Redesigning a minibinder for an acidic site on a DUF1877 family protein

A surface crowded with carboxylates poses a chemical problem: these groups are well solvated, and a binder must compensate for whatever water it displaces. The site considered here, on a DUF1877 family protein from Micromonosporaceae, is mostly helical and rich in aspartate and glutamate, with a tryptophan, a histidine and a valine among them. All structures and outcomes below are computed, and none is measured.

Target sequence: MAEQYLTAYVVDGAFPQAAAGLGEPVGEATLPGRHWHELTPAFRAWGLTALAELWSTPWNSPDDADPWPFPMYADPAHASRIDAELTAFDVERVHDSHELLPGGDDDAAEEVEWLLDEKFPTWFAAARTAGLGLYLLRDGAR

Starting binder sequence: LSAEERLYIRFQISKKIFNAGIRAGTLTREEFAEIYAVFHEADKEKARRLKKRFNRYLARKAA

Modelled complex:
């Protein structure tokens, strides 16, 4: 089964991405399937607009770049907007909106639920506690 | 069928029953307990997450 990975790091956005330099991740997720970039429309439909912007915007990249691995960065202000969105979000909507998900099934909904209900909130809380941003990297099967 | 294959089938069936029951608003505590036992045997982390969903369902019904 083809899988993608998401790895999260608490970093200063001005921190150079030196080859050795990210330190230990604060978390990770496995994302079943190849099409998790397609979550952007779902996030928008659910009112998770700041999250959708993060998910669809490659960090430090030219406007028409399509990098892989896909880097994303939320500075503290952006992370605060995402955190507010997730706090207000009724995560059961994920299970009511299968047509918006890649693959459109219960397994996909479970993984997105875990991401939105536990993993993102935990990672953004760690960044907030440190007074820093959150760097996310999507990698794996394209 | 191997024991692992039989457990996987039970797990998938239990998942479908759970999701149908949540959507219909008809899932009972007794039904959940049976589903939870299958999930816990198959994957303890998925069982924990299922319990969170069931607790949200109970809270919505109580509102």
């Amino acid at each position: 089964m083809a899988e993608q990975y998401l790895t999260a790091y608490v970093v200063d956005g001005a921190f150079p991405q030196a080859a050795a330099g990210l330190g230990e991740p604060v978390g990770e997720a496995t994302l079943p399937g190849r099409h998790w970039h397609e979550l952007t429309p779902a996030f928008r439909a659910w009112g998770l607009t700041a999250l959708a912007e993060l998910w669809s915007t490659p960090w430090n990249s030219p406007d028409d770049a399509d990098p892989w691995p896909f880097p994303m960065y939320a500075d503290p202000a952006h992370a605060s907007r995402i955190d507010a969105e997730l706090t207000a979000f009724d995560v059961e909507r994920v299970h009511d909106s299968h047509e918006l998900l890649p693959g459109g099934d219960d397994d996909a909904a479970e993984e997105v639920e875990w991401l939105l209900d536990e993993k993102f909130p935990t990672w953004f809380a760690a960044a907030r506690t440190a007074g820093l941003g959150l760097y996310l990297l999507r990698d794996g099967a394209r | 069928l191997s024991a692992e294959e039989r457990l996987y089938i039970r797990f998938q069936i239990s998942k479908k029953i759970f999701n149908a029951g949540i959507r219909a608003g008809t899932l009972t505590r007794e039904e959940f307990a049976e589903i939870y036992a299958v999930f816990h045997e198959a994957d303890k982390e998925k069982a924990r997450r299922l319990k969170k969903r069931f607790n949200r369902y109970l809270a919505r019904k109580a509102a």

The binder has 63 residues, and every residue numbered 90 or higher belongs to the target. In the starting design, Lys15 and Asn19 of the binder's first helix meet the target around Asp106, Asp107 and Glu110. The third helix supplies the rest of the interface, from Glu45 beside target Trp114 to Arg60 beside target Glu92. Each step mutates the current lead, the best design so far, which at first is the starting design.

Step 1. K46F and R48V put hydrophobic side chains in place of binder Lys46, which forms a salt bridge with target Glu110, and Arg48, which forms one with Glu118. Predicted affinity decreases sharply, and the current lead is kept. The variant has no reliable placement on the target, so its contacts are unknown. Neither new residue can pair with a carboxylate, a plausible cause, though their effects cannot be separated.

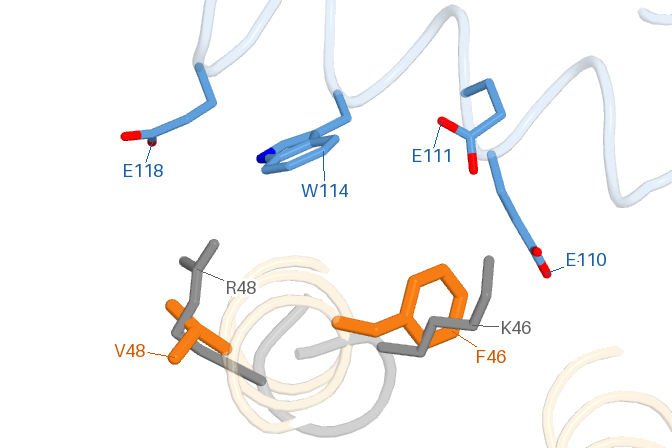
K46F and R48V near target Glu110, Glu111, Trp114 and Glu118, with old side chains in gray, new ones in orange and target residues in blue. Here and below, any dashes link polar atoms that lie close in one sampled model; a bond that most other predictions lack is treated as absent in the text.

Step 2. R49N and R56Q exchange arginines for neutral amides. Binder Arg49 hydrogen-bonds to the backbone of target Glu110, pairs with Glu111 and lies against Trp114, while Arg56 rests on Val91 and forms salt bridges with Glu92, Glu113 and Asp117. The result is a large predicted loss, and both mutations are dropped. No dependable complex emerges. Amides can still donate hydrogen bonds, but they probably lack the reach and charge to replace these arginines.

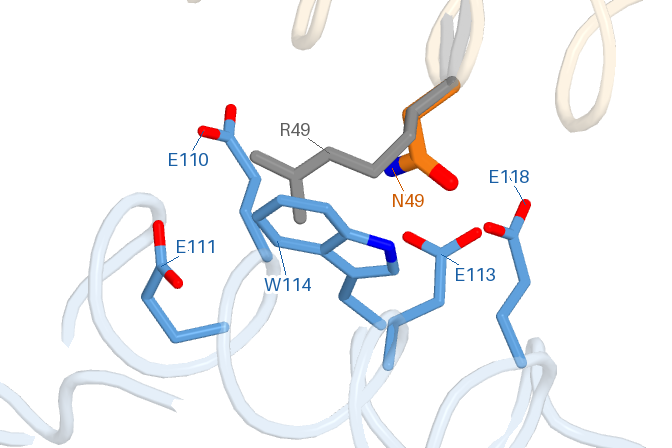
R49N, laid onto the current lead's pose, with target Glu110, Glu111 and Trp114.

Step 3. K46E, R48N and R49A alter a cluster on the third helix, where Lys46 pairs with target Glu110, Arg48 with Glu118 and Arg49 with Glu111. Computed binding goes down steeply, leaving the current lead in place. How this variant would sit is uncertain. It loses three positive charges and adds a negative one facing an acidic surface, so weaker attraction and new repulsion are both likely.

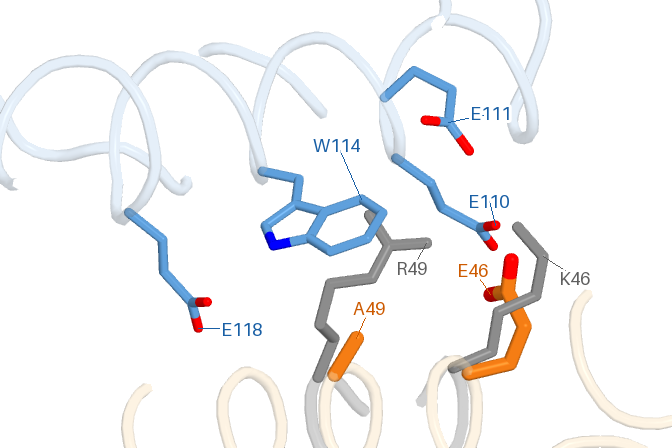
R49A and K46E, superimposed on the current lead's pose, near target Glu110, Glu111, Trp114 and Glu118.

Step 4. R48L and R49H replace the binder arginine that pairs with target Glu118 and its neighbor, which contacts Glu110, Glu111 and Trp114. A large predicted loss follows, and the pair is discarded. The modelled arrangement is too uncertain to read contacts from. Leucine is nonpolar and histidine is mostly uncharged at neutral pH, so lost charge pairing is again a reasonable inference.

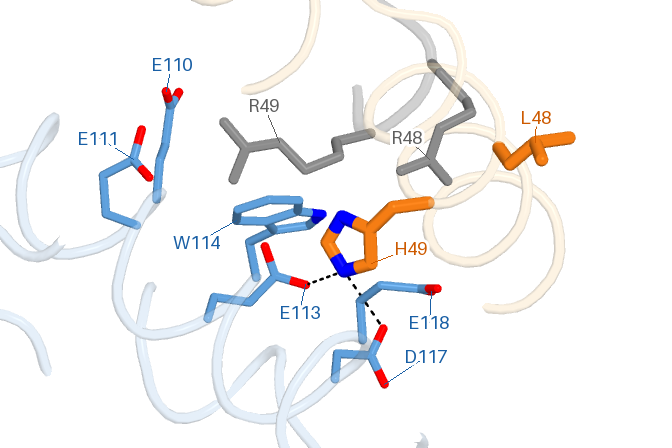
R49H and R48L beside target Glu110, Glu111, Trp114 and Glu118.

Step 5. K46R lengthens the binder residue that pairs with target Glu110, and R49H again replaces the arginine spanning Glu110, Glu111 and Trp114. Predicted affinity decreases greatly, so neither is kept. Arg46 takes up a salt bridge with Glu111 and leans on Trp114. His49 hydrogen-bonds to Glu113 and Asp117 and sits against Trp114, Asp117 and Glu118. Elsewhere, binder Lys15 loses its salt bridge to Glu110, Arg53 gains one, and Asn19 switches from Asp106 to Glu110. The interface appears to shift, and the new contacts seem a poor substitute for those of Arg49.

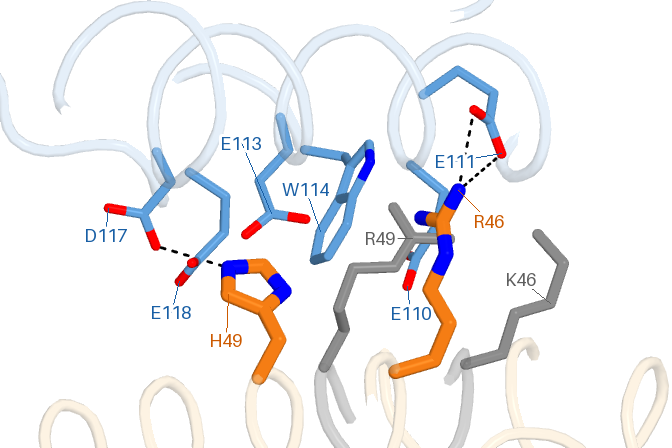
R49H and K46R among target Glu111, Glu113, Trp114, Asp117 and Glu118.

Step 6. R48L and R49Y put leucine where Arg48 pairs with target Glu118, and an aromatic ring where Arg49 meets Glu110, Glu111 and Trp114. Computed binding goes far down, and the starting design remains the current lead. No trustworthy binding mode is found. Tyrosine could in principle stack on tryptophan, but any such benefit apparently fails to offset the removal of both arginines.

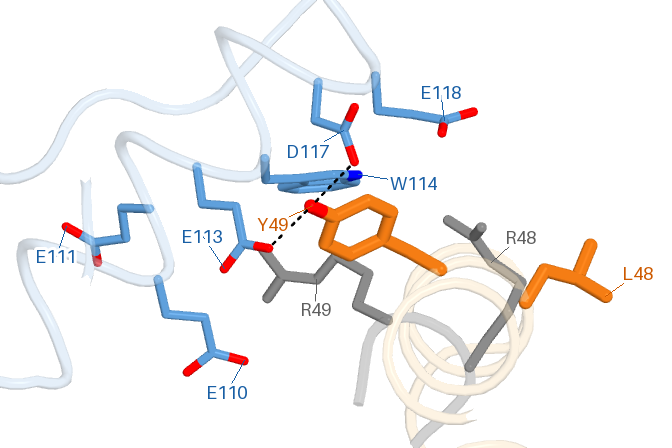
R49Y and R48L with target Glu110, Glu111, Trp114 and Glu118.

Step 7. N19R and G21K change the first helix, where Asn19 hydrogen-bonds to target Asp106 and Gly21 has no lasting contact with the target. Predicted affinity increases, and this variant becomes the current lead. Arg19 lies along Asp106 and forms salt bridges with Asp107 and Glu110, while Lys21 finds no regular partner. Binder Lys15 and Lys46 give up their salt bridges to Glu110, and Arg53 settles against Glu92. Arginine's reach into the acidic cluster is the likelier cause, although Lys21 may contribute through overall charge.

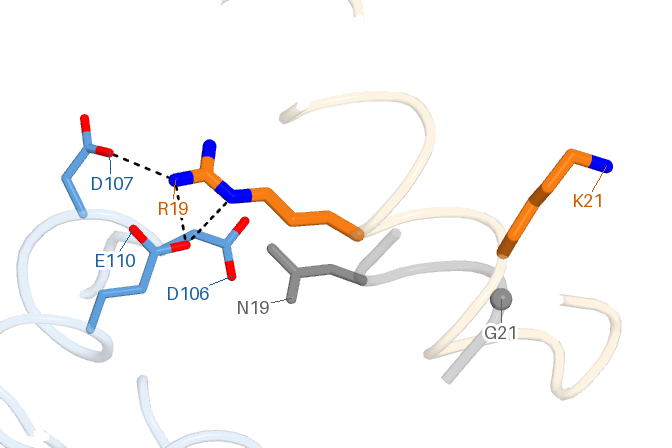
N19R and G21K, with target Asp106, Asp107 and Glu110.

Step 8. Q12E, I35L and K46Y place one mutation in each binder helix. In the current lead, none of the old residues touches the target consistently, Lys46 included. There is a predicted gain, and all three mutations are carried forward. Tyr46 hydrogen-bonds to target Glu110 and rests against it, while Glu12 and Leu35 make no sustained contact. Tyrosine may put an idle position back to use, with a hydroxyl suited to a carboxylate, but indirect help from the other two cannot be excluded.

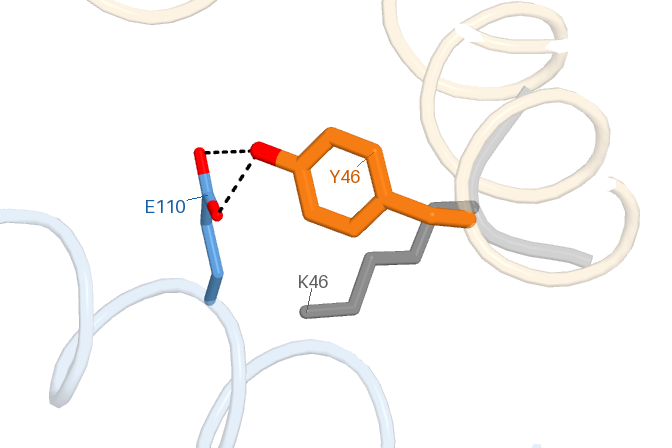
K46Y next to target Glu110.

Step 9. R19M, R49Y and R53Q replace three binder arginines. Arg19 contacts target Asp106, Asp107 and Glu110, Arg49 meets the Glu110 backbone and Trp114, and Arg53 pairs with Glu92 and hydrogen-bonds to His95. The predicted loss is large, and the variant is set aside. Its position on the target is unresolved. Removing positive charge from several parts of the interface at once is the probable cause.

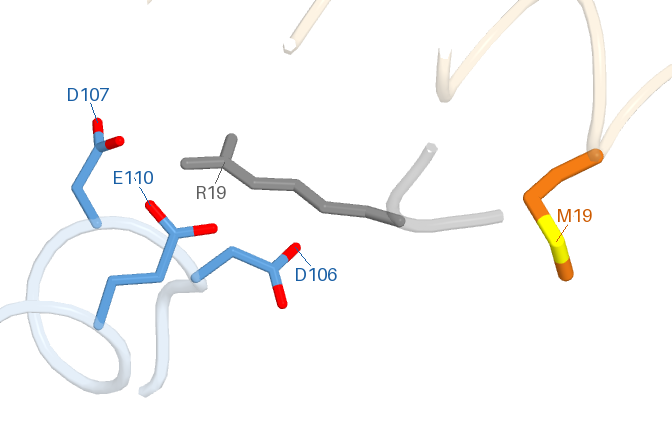
R19M, placed on the current lead's pose, beside target Asp106, Asp107 and Glu110.

Step 10. R19G, R49S and K52R act on Arg19, which pairs with target Asp107 and Glu110, on Arg49, which lies on Trp114, and on Lys52, which bridges Asp117 and Glu118. Predicted affinity decreases by a wide margin, and the current lead stands. No well-defined complex is available to inspect. Since K52R preserves charge, suspicion falls on the two shortened side chains, and glycine may also loosen the first helix.

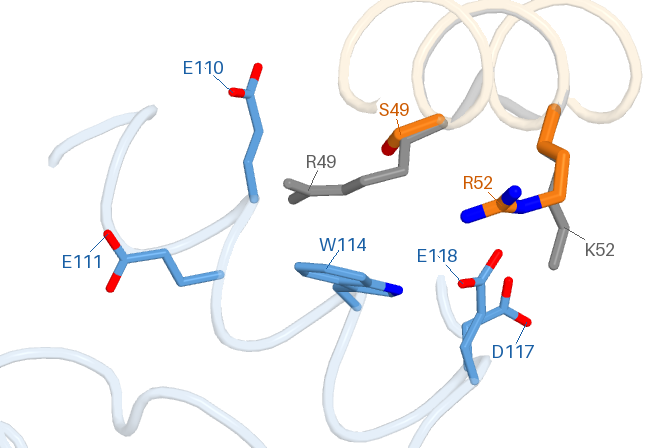
K52R and R49S, overlaid on the current lead's pose, near target Glu110, Trp114, Asp117 and Glu118.

Step 11. R19N, R48K and R60P change the binder arginines that meet target Asp107 and Glu110, Glu118, and Glu92, respectively. Computed binding goes down sharply, and none is retained. The variant cannot be placed with confidence. Asn19 is compatible with a defined complex in the starting design, so that reversion may be only part of the cause. Proline could disrupt the end of the third helix, and lysine may pair less well than arginine with Glu118.

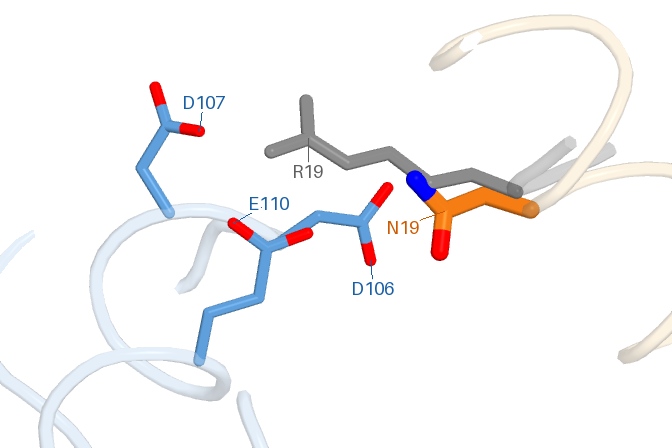
R19N facing target Asp106, Asp107 and Glu110.

Step 12. K44P and L50Q alter Lys44 and Leu50 in the binder's third helix, neither of which keeps a contact with the target. Computed binding goes up, and both mutations enter the current lead. Pro44 has no regular target partner and Gln50 only grazes Glu110, so the contacts do not explain the gain. One possibility is that proline, often well tolerated near the start of a helix, steadies the local backbone.

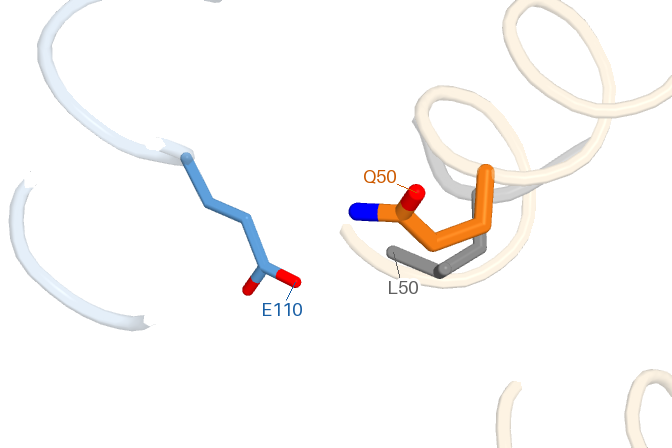
L50Q near target Glu110.

Step 13. E45Q, Y46K and R49W surround target Trp114. Binder Glu45 touches that ring while sitting near the like-charged Glu118, Tyr46 hydrogen-bonds to Glu110, and Arg49 engages Glu110, Glu111 and Trp114. Predicted affinity decreases, and the current lead is unchanged. Gln45 stays against Trp114, Lys46 pairs with Glu110 and Glu111, and Trp49 spreads over Glu110, Glu113, Trp114 and Glu118 with a hydrogen bond to Asp117. However, binder Arg48 and Lys52 lose their salt bridges to Glu118, Arg53 switches its pairing from Glu92 to Glu110, and Glu12 approaches Asp107. The bulky indole may gain packing at the expense of charge pairing nearby.

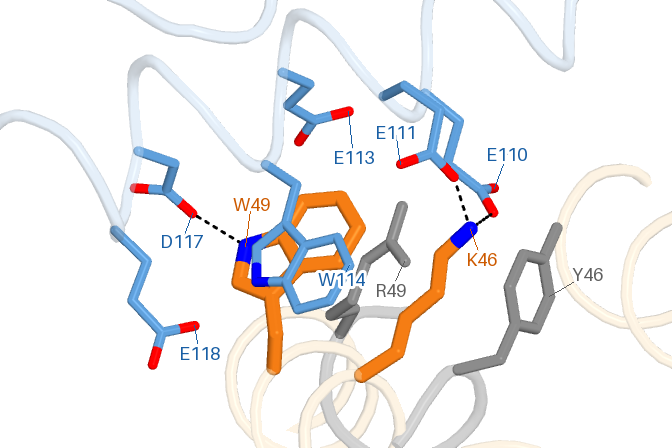
R49W and Y46K among target Glu110, Glu111, Glu113, Trp114, Asp117 and Glu118.

Step 14. R19E and E45K reverse two binder charges: Arg19, paired with target Asp107 and Glu110, and Glu45, lying on Trp114 near Glu118. This brings a large predicted loss, and the swap is rejected. No credible bound arrangement results. Net charge is unchanged, which suggests that placement matters. Glu19 would face a cluster of carboxylates, and that repulsion probably outweighs anything Lys45 offers.

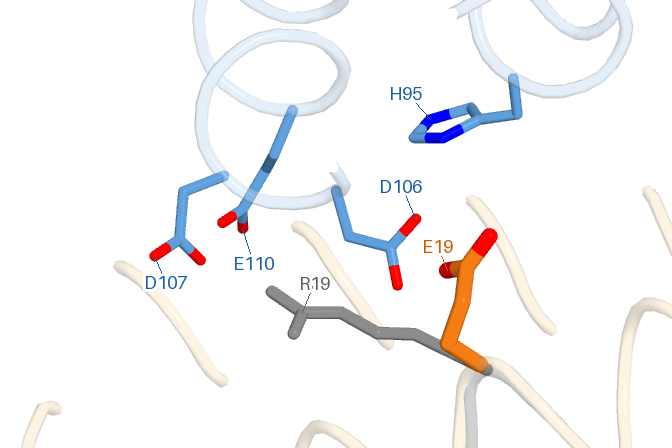
R19E with target His95, Asp106, Asp107 and Glu110.

Step 15. R19Q, I22V and R56Y affect Arg19 at target Asp107 and Glu110, Ile22, which only brushes Glu92, and Arg56, which covers Val91 and pairs with Glu92 and Glu113. Computed binding goes down heavily, and the mutations are not adopted. The new contacts cannot be assigned reliably. Losing the arginines' salt bridges seems a likelier cause than trimming the peripheral isoleucine.

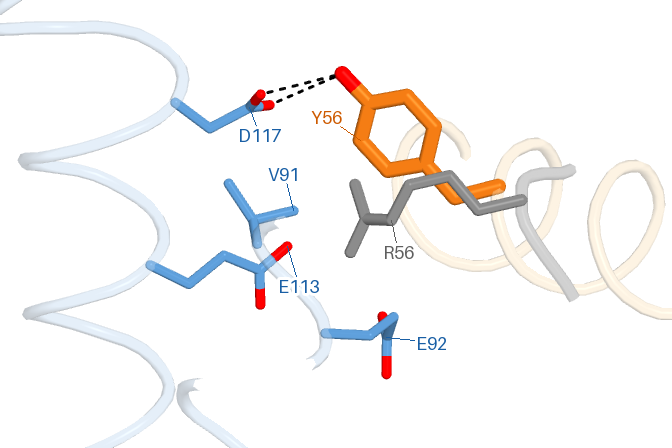
R56Y beside target Val91, Glu92, Glu113 and Asp117.

Step 16. Y46R, K52L and R53F replace Tyr46 at target Glu110, Lys52 at Asp117 and Glu118, and Arg53, which pairs with Glu92 and leans on His95. Predicted affinity decreases steeply, so the current lead holds. The variant finds no convincing position on the target. Hydrophobic residues at 52 and 53 would leave carboxylates without their partners, and an extra arginine at 46 apparently cannot compensate.

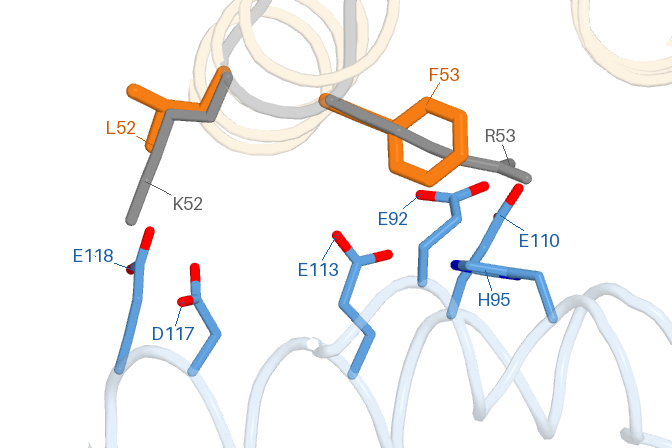
R53F and K52L, mapped onto the current lead's pose, near target Glu92, His95, Asp117 and Glu118.

The best design overall comes from step 12. It carries Q12E, N19R, G21K, I35L, K44P, K46Y and L50Q, and shows a large predicted gain over the start, with a confidently modelled interface.

Final binder sequence: LSAEERLYIRFEISKKIFRAKIRAGTLTREEFAELYAVFHEADPEYARRQKKRFNRYLARKAA

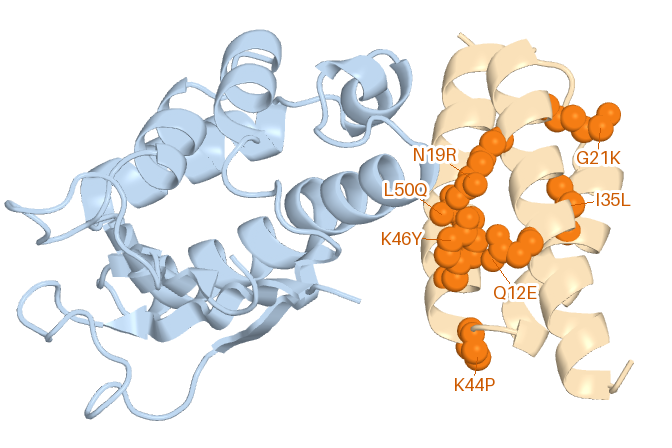
The final complex, with the target in pale blue, the binder in pale orange and side chains that differ from the start as orange spheres.

For this target, the predictions favor long, positively charged side chains placed opposite particular carboxylates. On the binder's first helix, Arg19 reaches target Asp107 and Glu110, flanked by Lys15 at Asp107 and Arg23 at Asp106. On the third helix, Arg48 pairs with Glu118 and Lys52 with Asp117 and Glu118, while Arg53, Arg56 and Arg60 converge on Glu92, with Arg56 also reaching Glu113. Arg49 combines a backbone hydrogen bond, a salt bridge and packing against Trp114, and every variant that replaces it shows a predicted loss. At position 46, a tyrosine that hydrogen-bonds to Glu110 appears suitable once Arg19 supplies the charge there.

The predictions disfavor trading the interface arginines or Lys52 for short, neutral or aromatic residues, and placing an acid at 19 or 46. Glycine at 19 and proline at 60 also warrant caution, whereas proline at 44 is accommodated. Because every step combines mutations, these preferences for single positions remain inferences. Taken together, they favor preserving the salt bridges along the third helix and adding polar contacts from positions that contribute little.